# A nanobody against an XRE family transcriptional regulator

A protein surface that mixes oily and charged side chains poses a double problem. A binder has to cover the nonpolar parts closely, yet any charged group it hides from water needs a new partner. This site on an XRE family transcriptional regulator is such a surface, with isoleucines and a tryptophan among lysines and glutamates, on helices beside a short loop.

Target sequence: MNSKKLTAEELTEKQEKVKAWLHILDKIYGVKMNVFSKAIGIHNQNLHNFRKGKRGLTEEKTILLEKVIVLKYGRLLMLEDREYESISK

Starting nanobody: QVQLQESGGGLVQAGGSLRLSCAVSGIIASEYSMYWYRQAPGKQRELVAIILRSGKISYADSAKGRFTISRDNTKNTVYLQMDNLKPEDTAVYYCNAQYGYVSYWGQGTQVTVSS

In silico complex, binder last:
């Protein structure tokens, strides 16, 4: 993706997107959140607090979290969802 | 030109109900995951409800049991039914459409819940 540095607005938007993805994975698909905290090297409580809006993540951790989510669940979440119209009968 | 237009906000007493609408033009709403967010003054914008392209639905904890998201594909419109409203639900409510990294936002509608 982009440059080495995000603007504050870009970082905020990415964090909103990541939080929404985590919500979907947690509440709709039952994925355990400790998979993500472990993968990006932060304490479970820090990820929990990030999701609740009680603390931020660094830009580095935010980008890493985005990458882990896309690698593991990108097909499920957004770009590769099954299209019901393609199933012809 | 893509446009998301929220409506249905207003002033309501605690315990009351409102139905928000998000009229969508320029895209087909059912081809996107549709979100409701809200933002109270001085606070971060927070997720309220999601309806995925597949039709699967989820709610933030603050909304669960009180709010209902729905979609009417014939009107290209998404709704948020809000029941048992509380003063802490006071915020500007935004409709958002997402597909991958493509994102469209409405301008928002004010909901004010008086005690």
């Amino acid at each position: 993706m982009n440059s080495k540095k995000l603007t504050a607005e870009e970082l905020t938007e990415k964090q909103e997107k990541v939080k929404a993805w985590l919500h979907i994975l947690d509440k709709i698909y039952g994925v355990k959140m400790n998979v993500f905290s472990k993968a990006i090297g932060i304490h479970n409580q820090n990820l929990h607090n990030f999701r609740k809006g009680k603390r931020g993540l660094t830009e580095e951790k935010t980008i890493l979290l985005e990458k882990v989510i896309v690698l593991k669940y990108g097909r499920l979440l957004m770009l590769e969802d099954r299209e019901y119209e393609s199933i012809s009968k | 030109q893509v446009q998301l237009q929220e409506s249905g906000g207003g002033l309501v007493q605690a315990g009351g109900s409102l139905r928000l609408s998000c009229a969508v033009s320029g895209i087909i709403a059912s081809e996107y995951s549709m979100y409701w967010y809200r933002q109270a003054p001085g606070k971060q914008r927070e997720l309220v409800a999601i309806i995925l392209r597949s039709g699967k639905i989820s709610y933030a904890d603050s909304a669960k049991g009180r709010f209902t998201i729905s979609r009417d594909n014939t009107k290209n419109t998404v709704y948020l039914q809000m029941d048992n409203l509380k003063p802490e639900d006071t915020a500007v409510y935004y409709c958002n459409a997402q597909y991958g990294y493509v994102s469209y936002w409405g301008q928002g509608t004010q909901v004010t819940v008086s005690s």

All structures here are computed, and predictions, not affinity measurements, decide how each mutant is labelled. Numbering is sequential along each chain and follows no antibody scheme. Substitutions are always in the nanobody, and target residues are marked as such.

In the starting model, CDR2 covers target I24 and I28, while CDR3 reaches target K17, W21 and E66. Framework residues R45 and D61 form salt bridges with target E16 and K52. Each mutant is built on, and compared with, the reference, meaning the best design so far. Its substitutions carry forward only if it beats that reference.

## The CDR2 strand and the CDR3 tip

Q: What does S58A in CDR2 do together with Y99K/G100E in CDR3?

A: The modelled interface deteriorates. A58 still rests against target I28 but lacks the hydroxyl that bonded to target H23. K99 finds no lasting partner, E100 only brushes target M78, and nearby Y101 loses its hold on target E66. The new charges may disturb the loop, though the three effects cannot be separated.

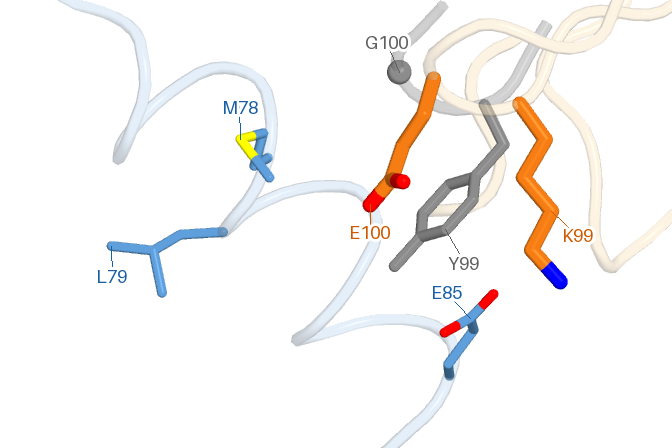
G100E and Y99K near target M78, L79 and E85, with old side chains gray, new ones orange and target residues blue. These views use one predicted model apiece and draw its polar contacts as dashes; the text follows the consensus of the predictions, so the two can differ.

Q: How does I57D/G100S/Y101F, spanning the same two loops, fare?

A: Predicted affinity is lower. Without tyrosine's hydroxyl, F101 loses the hydrogen bond to target E66, although its ring lies against target W21 and V70. D57 and S100 remain at the fringe. The missing bond is a plausible cost.

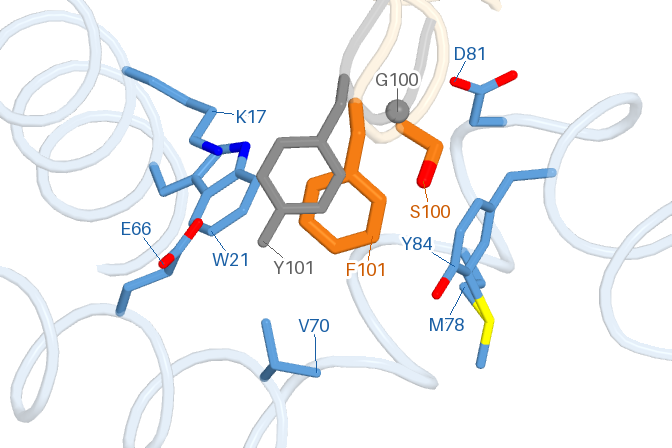
Y101F and G100S with target K17, W21, E66, V70 and M78.

Q: What if G100S is paired with S58Y?

A: The modelled interface deteriorates sharply, and the nanobody can no longer be placed reliably. In the reference, little S58 sits against target H23 and I28. A tyrosine ring may need more room than that spot offers.

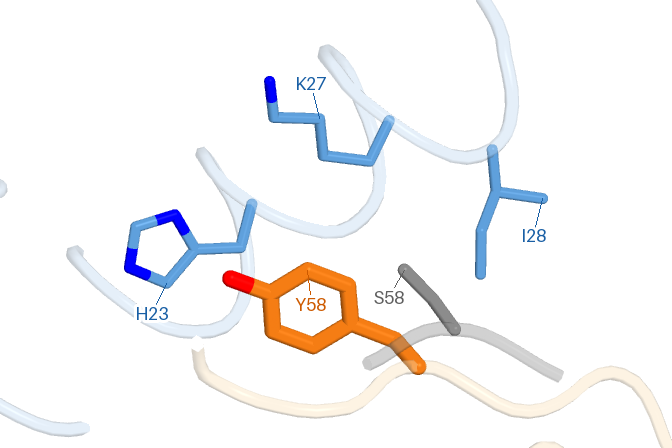
S58Y beside target H23, K27 and I28.

## CDR1 and CDR2 along the helix

Q: What comes of Y35W in CDR1 with Y99M in CDR3?

A: This pair lowers predicted affinity, despite several new contacts. W35 presses on target A20 and I24, which tyrosine only grazed, and M99 reaches target R82 and E83. Nanobody E31 pairs with target R82, and S54 makes a backbone hydrogen bond with target E80. However, both framework salt bridges disappear, suggesting that gains on one side come at the other's expense.

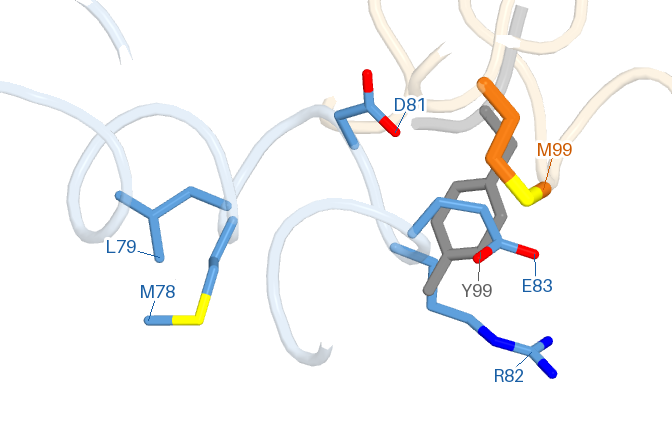
Y99M with target M78, L79, D81, R82 and E83.

Q: How do the adjacent CDR2 substitutions S58F/Y59T behave?

A: Predicted affinity is much lower, with no trustworthy binding arrangement. Y59 had only skimmed target H23, whereas S58 was hydrogen-bonded to it. A second aromatic at 58 strengthens the suspicion of crowding, though Y59T could contribute.

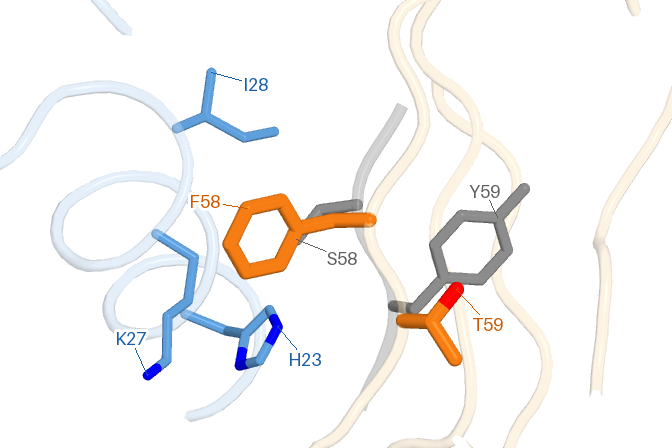
S58F and Y59T near target H23, K27 and I28.

Q: And L52W/R53V in CDR2, with Q98N in CDR3?

A: The modelled interface deteriorates badly, leaving the docking uncertain. L52 had fitted against target I24 and I28, where tryptophan may be too large. Valine removes an arginine lying near target D81 and E83, and asparagine shortens the side chain that bonded to target K17. Any of these could matter.

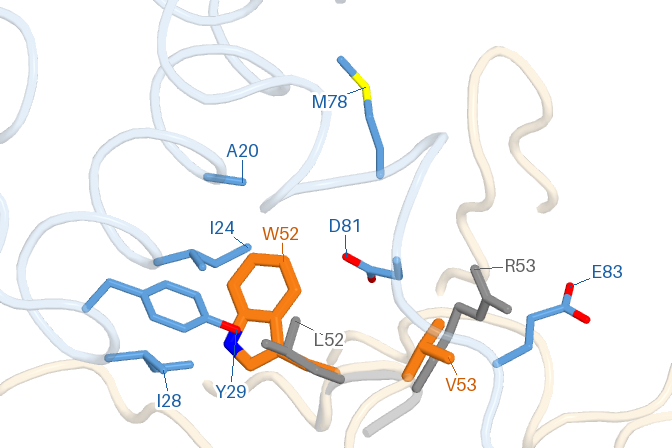
L52W and R53V, laid onto the reference pose, with target I24, I28, Y29 and M78.

Q: What happens with Y35F/R53G/Y59R, across CDR1 and CDR2?

A: Predicted affinity falls a long way. F35 meets target A20, but G53 gives up arginine's light contact with target M78, D81 and E83, and R59 only skims target H23. Both framework salt bridges are lost again, which may reflect a shift in how the nanobody sits.

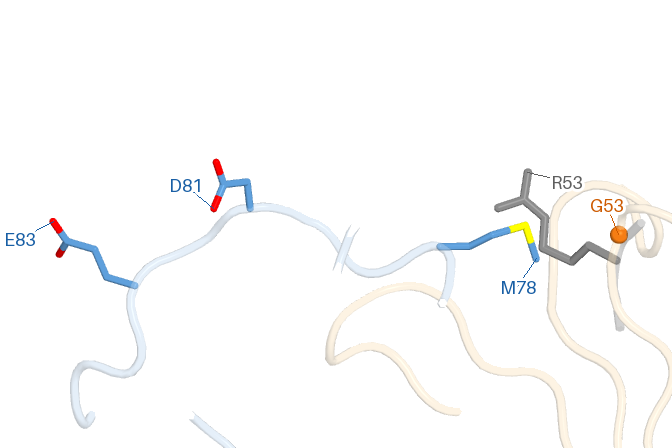
R53G near target M78, D81 and E83.

## Nanobody positions 58 and 101

Q: Where does S58N/Y59L/Y101F leave the design?

A: Its predicted affinity is far lower, and no dependable complex emerges. The mutant replaces both hydroxyl-bearing residues that bonded to target H23 and E66. Asparagine can form hydrogen bonds too, but it is bulkier than serine and may not fit at 58.

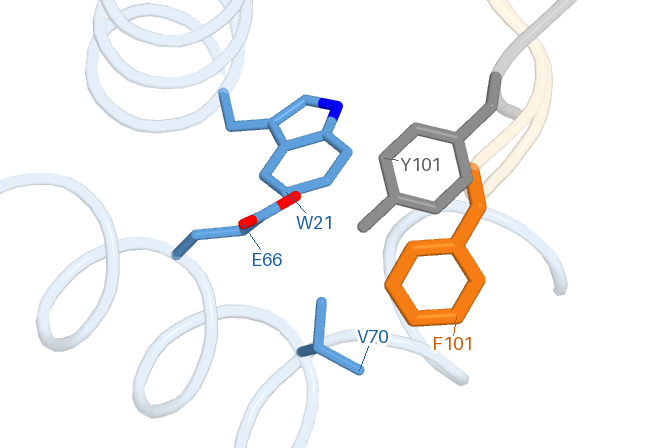
Y101F with target W21, E66 and V70.

Q: What about S54N/I57T in CDR2, joined by Y101L?

A: The modelled interface deteriorates markedly. N54 brushes target Y29, and T57 stays marginal near target I28. L101 loses tyrosine's contact with target W21 and its bond to target E66, suggesting that leucine is a poor stand-in for the ring.

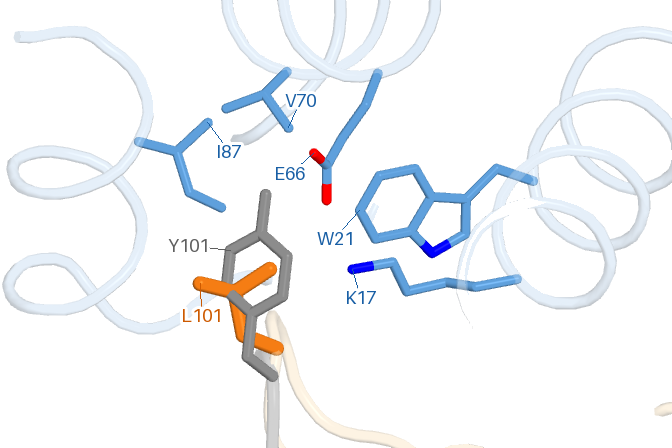
Y101L with target K17, W21, E66, V70 and I87.

Q: How does Y35D/S58Y/G100A, with a substitution in each CDR, compare?

A: Much lower predicted affinity results, and the model cannot settle on a placement. Besides repeating tyrosine at 58, this mutant puts a charge near nonpolar target A20 and I24. Burying aspartate there would probably be costly.

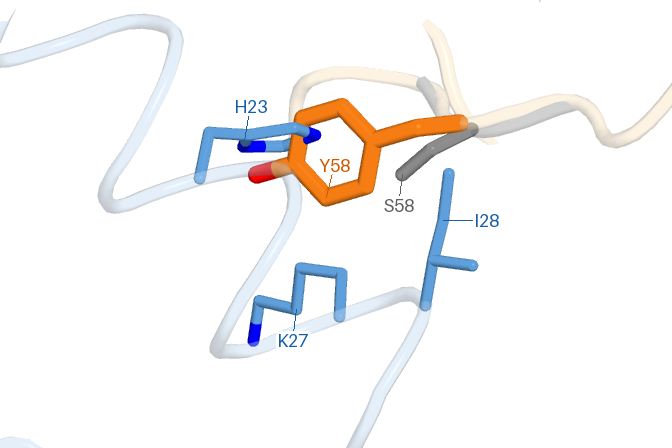
S58Y, laid onto the reference pose, with target H23, K27 and I28.

Q: What does Y101L do alongside K56F in CDR2?

A: Here too the modelled interface deteriorates steeply. F56 lies against target I28 as lysine did, but L101 makes no persistent contact. Both leucine mutants lose the hold on target W21, which points toward position 101 without isolating it.

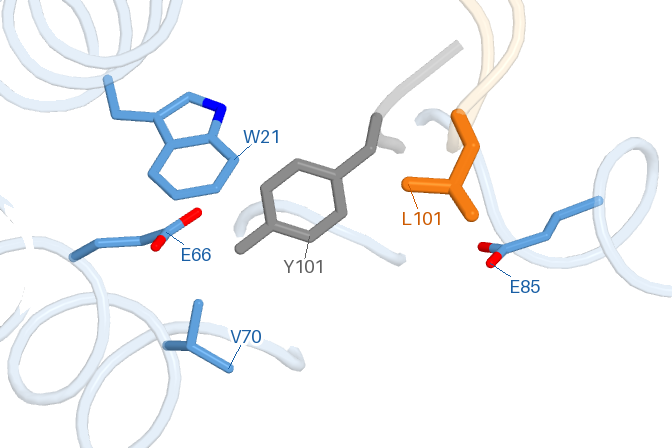
Y101L near target W21, E66, V70 and E85.

## CDR2 and the flanks of CDR3

Q: What follows from S54N/S58A in CDR2 with Q98E in CDR3?

A: The modelled interface improves, and this mutant becomes the reference. E98 lies along target K17 and turns glutamine's hydrogen bond into a salt bridge, while N54 bonds to target Y29. A58 keeps the contact with target I28, so serine's bond to target H23 is evidently dispensable here. S54N and S58A each appeared in a losing mutant, making the new charge pair an attractive explanation, although Q98E is not tested alone.

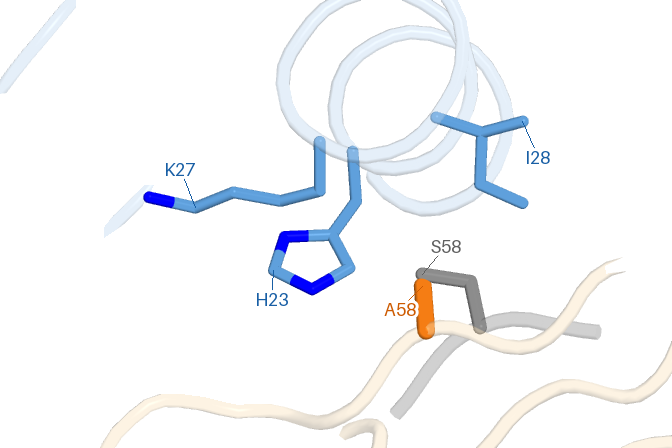
S58A beside target H23, K27 and I28.

Q: How does the new reference respond to S33N/K56Y/Y99R, one in each CDR?

A: Predicted affinity drops heavily, and the nanobody docks differently. K56 had touched target I28, but Y56 meets target A39 and V68. N33 and R99 hover near target E60. These contacts describe another arrangement and do not explain why the original is abandoned.

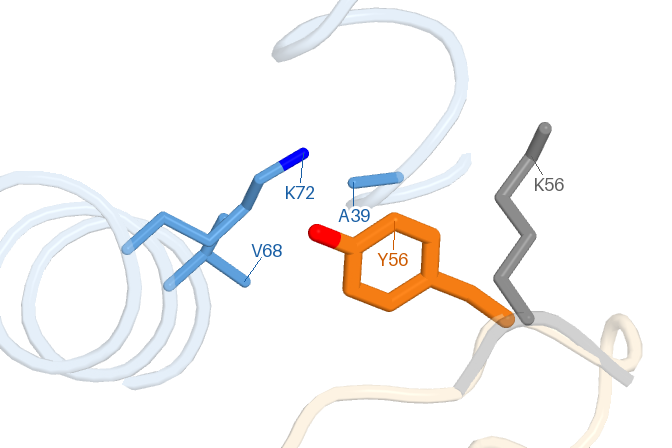
K56Y with target A39, V68 and K72, the reference binder laid onto the mutant's pose.

Q: What is the effect of I28P in the nanobody's CDR1 with S103Q in CDR3?

A: Predicted affinity is higher, so both substitutions join the reference. S103 had no stable partner, whereas the longer glutamine lies against target K17 and hydrogen-bonds to it. E98 gains target W21 and L79, and framework L47 gains target A20. In exchange, Y37 leaves target E16, and Y101 loses target W21 and its bond to target E66. Nanobody position 28 stays clear of the target, so any benefit from proline is presumably indirect, perhaps a stiffer loop.

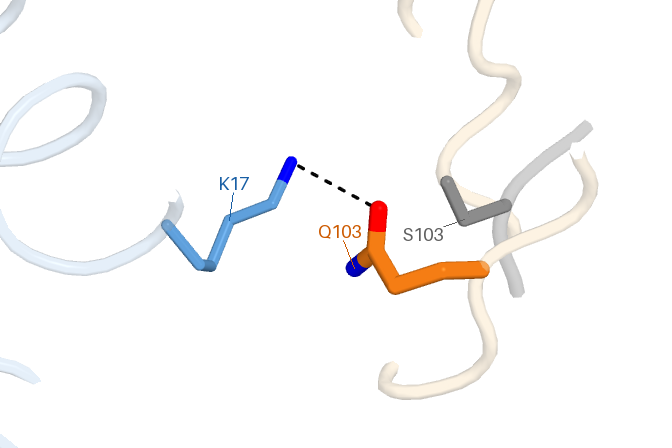
S103Q beside target K17.

## The helix face and the target loop

Q: What does S33T/Y35E in CDR1 do with I57F in CDR2?

A: The modelled interface deteriorates severely, and no credible docking remains. S33 and I57 were peripheral, but in this reference Y35 covers target A20 and I24. As with aspartate earlier, an acid facing that nonpolar patch is a likely liability.

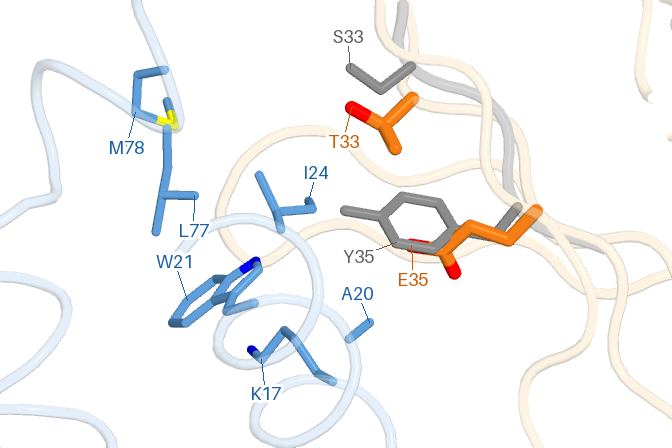
Y35E and S33T with target A20, W21, I24, L77 and M78.

Q: How does R53M/E98L, with nonpolar residues in CDR2 and CDR3, turn out?

A: Predicted affinity is far lower. By now R53 hydrogen-bonds to the backbone of target M78 and E80; methionine stays against M78 but loses those bonds. L98 forfeits the salt bridge to target K17 and the bond to target W21. Nonpolar contact apparently cannot replace this polar network.

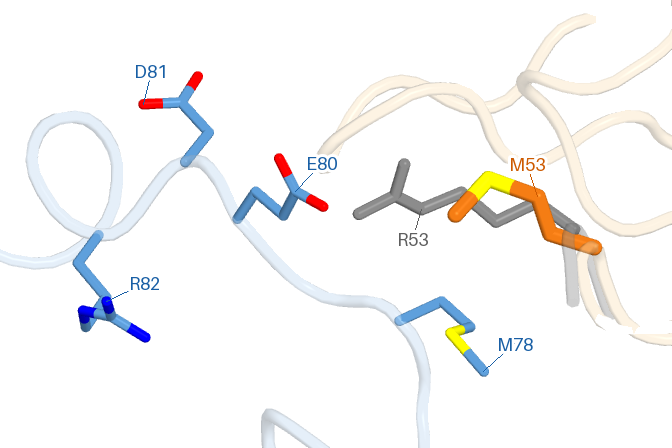
R53M with target M78, E80, D81 and R82.

Q: What about Y35H/R53P/Y101H, across all three CDRs?

A: A large drop in predicted affinity follows. H35 only grazes target A20, and P53 touches target M78 without arginine's hydrogen bonds. H101 bonds to the backbone of target L79 but loses tyrosine's contact with target V70. R45, L47 and E98 also shed close contacts, suggesting a generally looser fit.

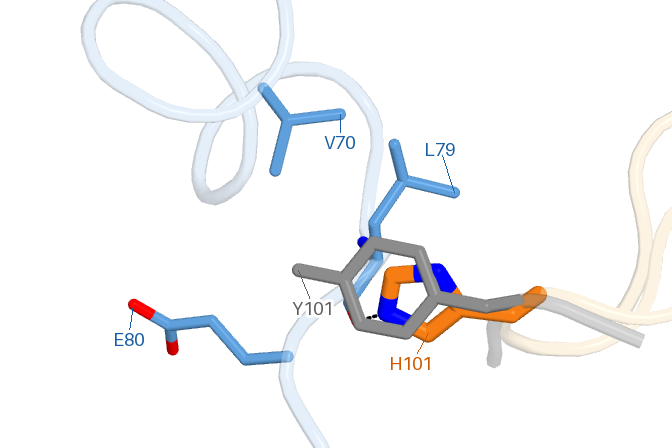
Y101H with target V70, L79 and E80.

Q: What happens when CDR2 takes R53W/K56M?

A: The modelled interface deteriorates greatly, to the point that the binding position is unresolved. Tryptophan probably cannot reproduce arginine's bonds to the target loop. Methionine also replaces a lysine that rested against target I28 and Y29, so the cause may be shared.

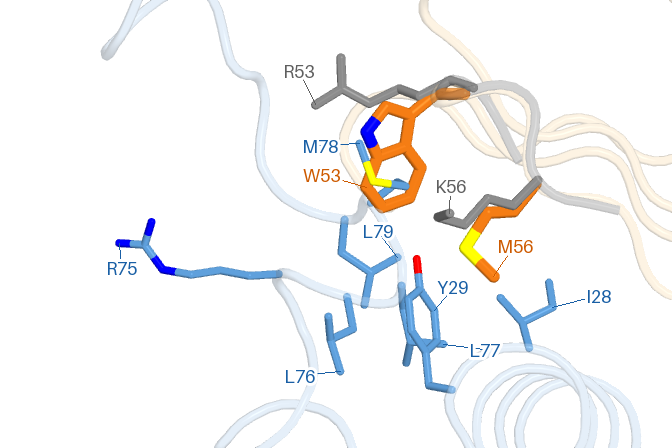
R53W and K56M, laid onto the reference pose, with target I28, Y29, L77, M78 and L79.

Q: How does Y59W in CDR2 combine with E98D in CDR3?

A: Predicted affinity ends up much lower. W59 preserves the backbone hydrogen bond with target H23, and D98 still forms a salt bridge with target K17. The shorter acid, however, no longer reaches target W21 or L79. Length may matter as well as charge, though the bulk of W59 could also be responsible.

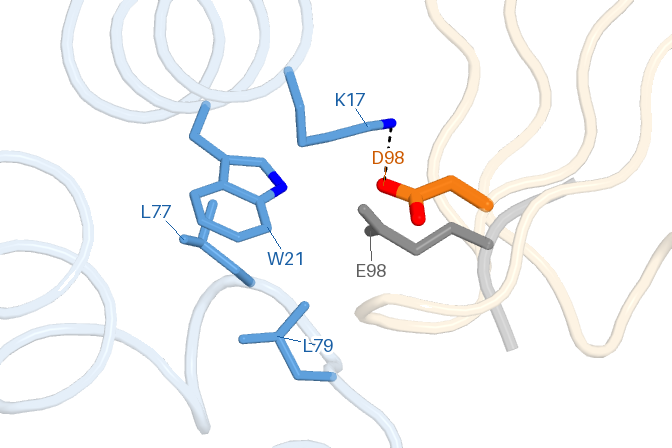
E98D with target K17, W21, L77 and L79.

## What this target wants

The best design carries I28P/S54N/S58A/Q98E/S103Q. Its interface is modelled with confidence, and its predicted affinity is far higher than at the start.

Final nanobody: QVQLQESGGGLVQAGGSLRLSCAVSGIPASEYSMYWYRQAPGKQRELVAIILRNGKIAYADSAKGRFTISRDNTKNTVYLQMDNLKPEDTAVYYCNAEYGYVQYWGQGTQVTVSS

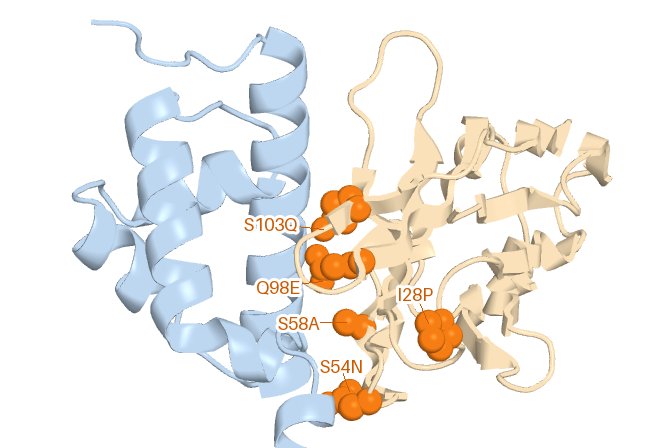
The final complex, with the target pale blue, the nanobody pale orange and side chains that differ from the start as orange spheres.

The predictions favor polar partners around target K17. Glutamate at nanobody position 98 supplies the charge and also reaches target W21 and L79, while N96 and Q103 add hydrogen bonds to the lysine.

Along the helix, they favor close nonpolar cover. Nanobody Y35, L47, I50 and L52 share target A20 and I24, while L52, K56 and a small residue at 58 surround target I28. At the target loop, R53 bonds to the backbone, N54 rests against target M78, and the ring of Y101 covers target L79 and V70. Framework R45 and D61 hold their salt bridges to target E16 and K52.

Because substitutions always come in groups, the warnings are inferences. The predictions argue against acids at nanobody position 35, anything larger than serine at 58, replacing R53 or Y101, shortening or neutralizing E98, and gaining new contacts at the cost of the framework salt bridges.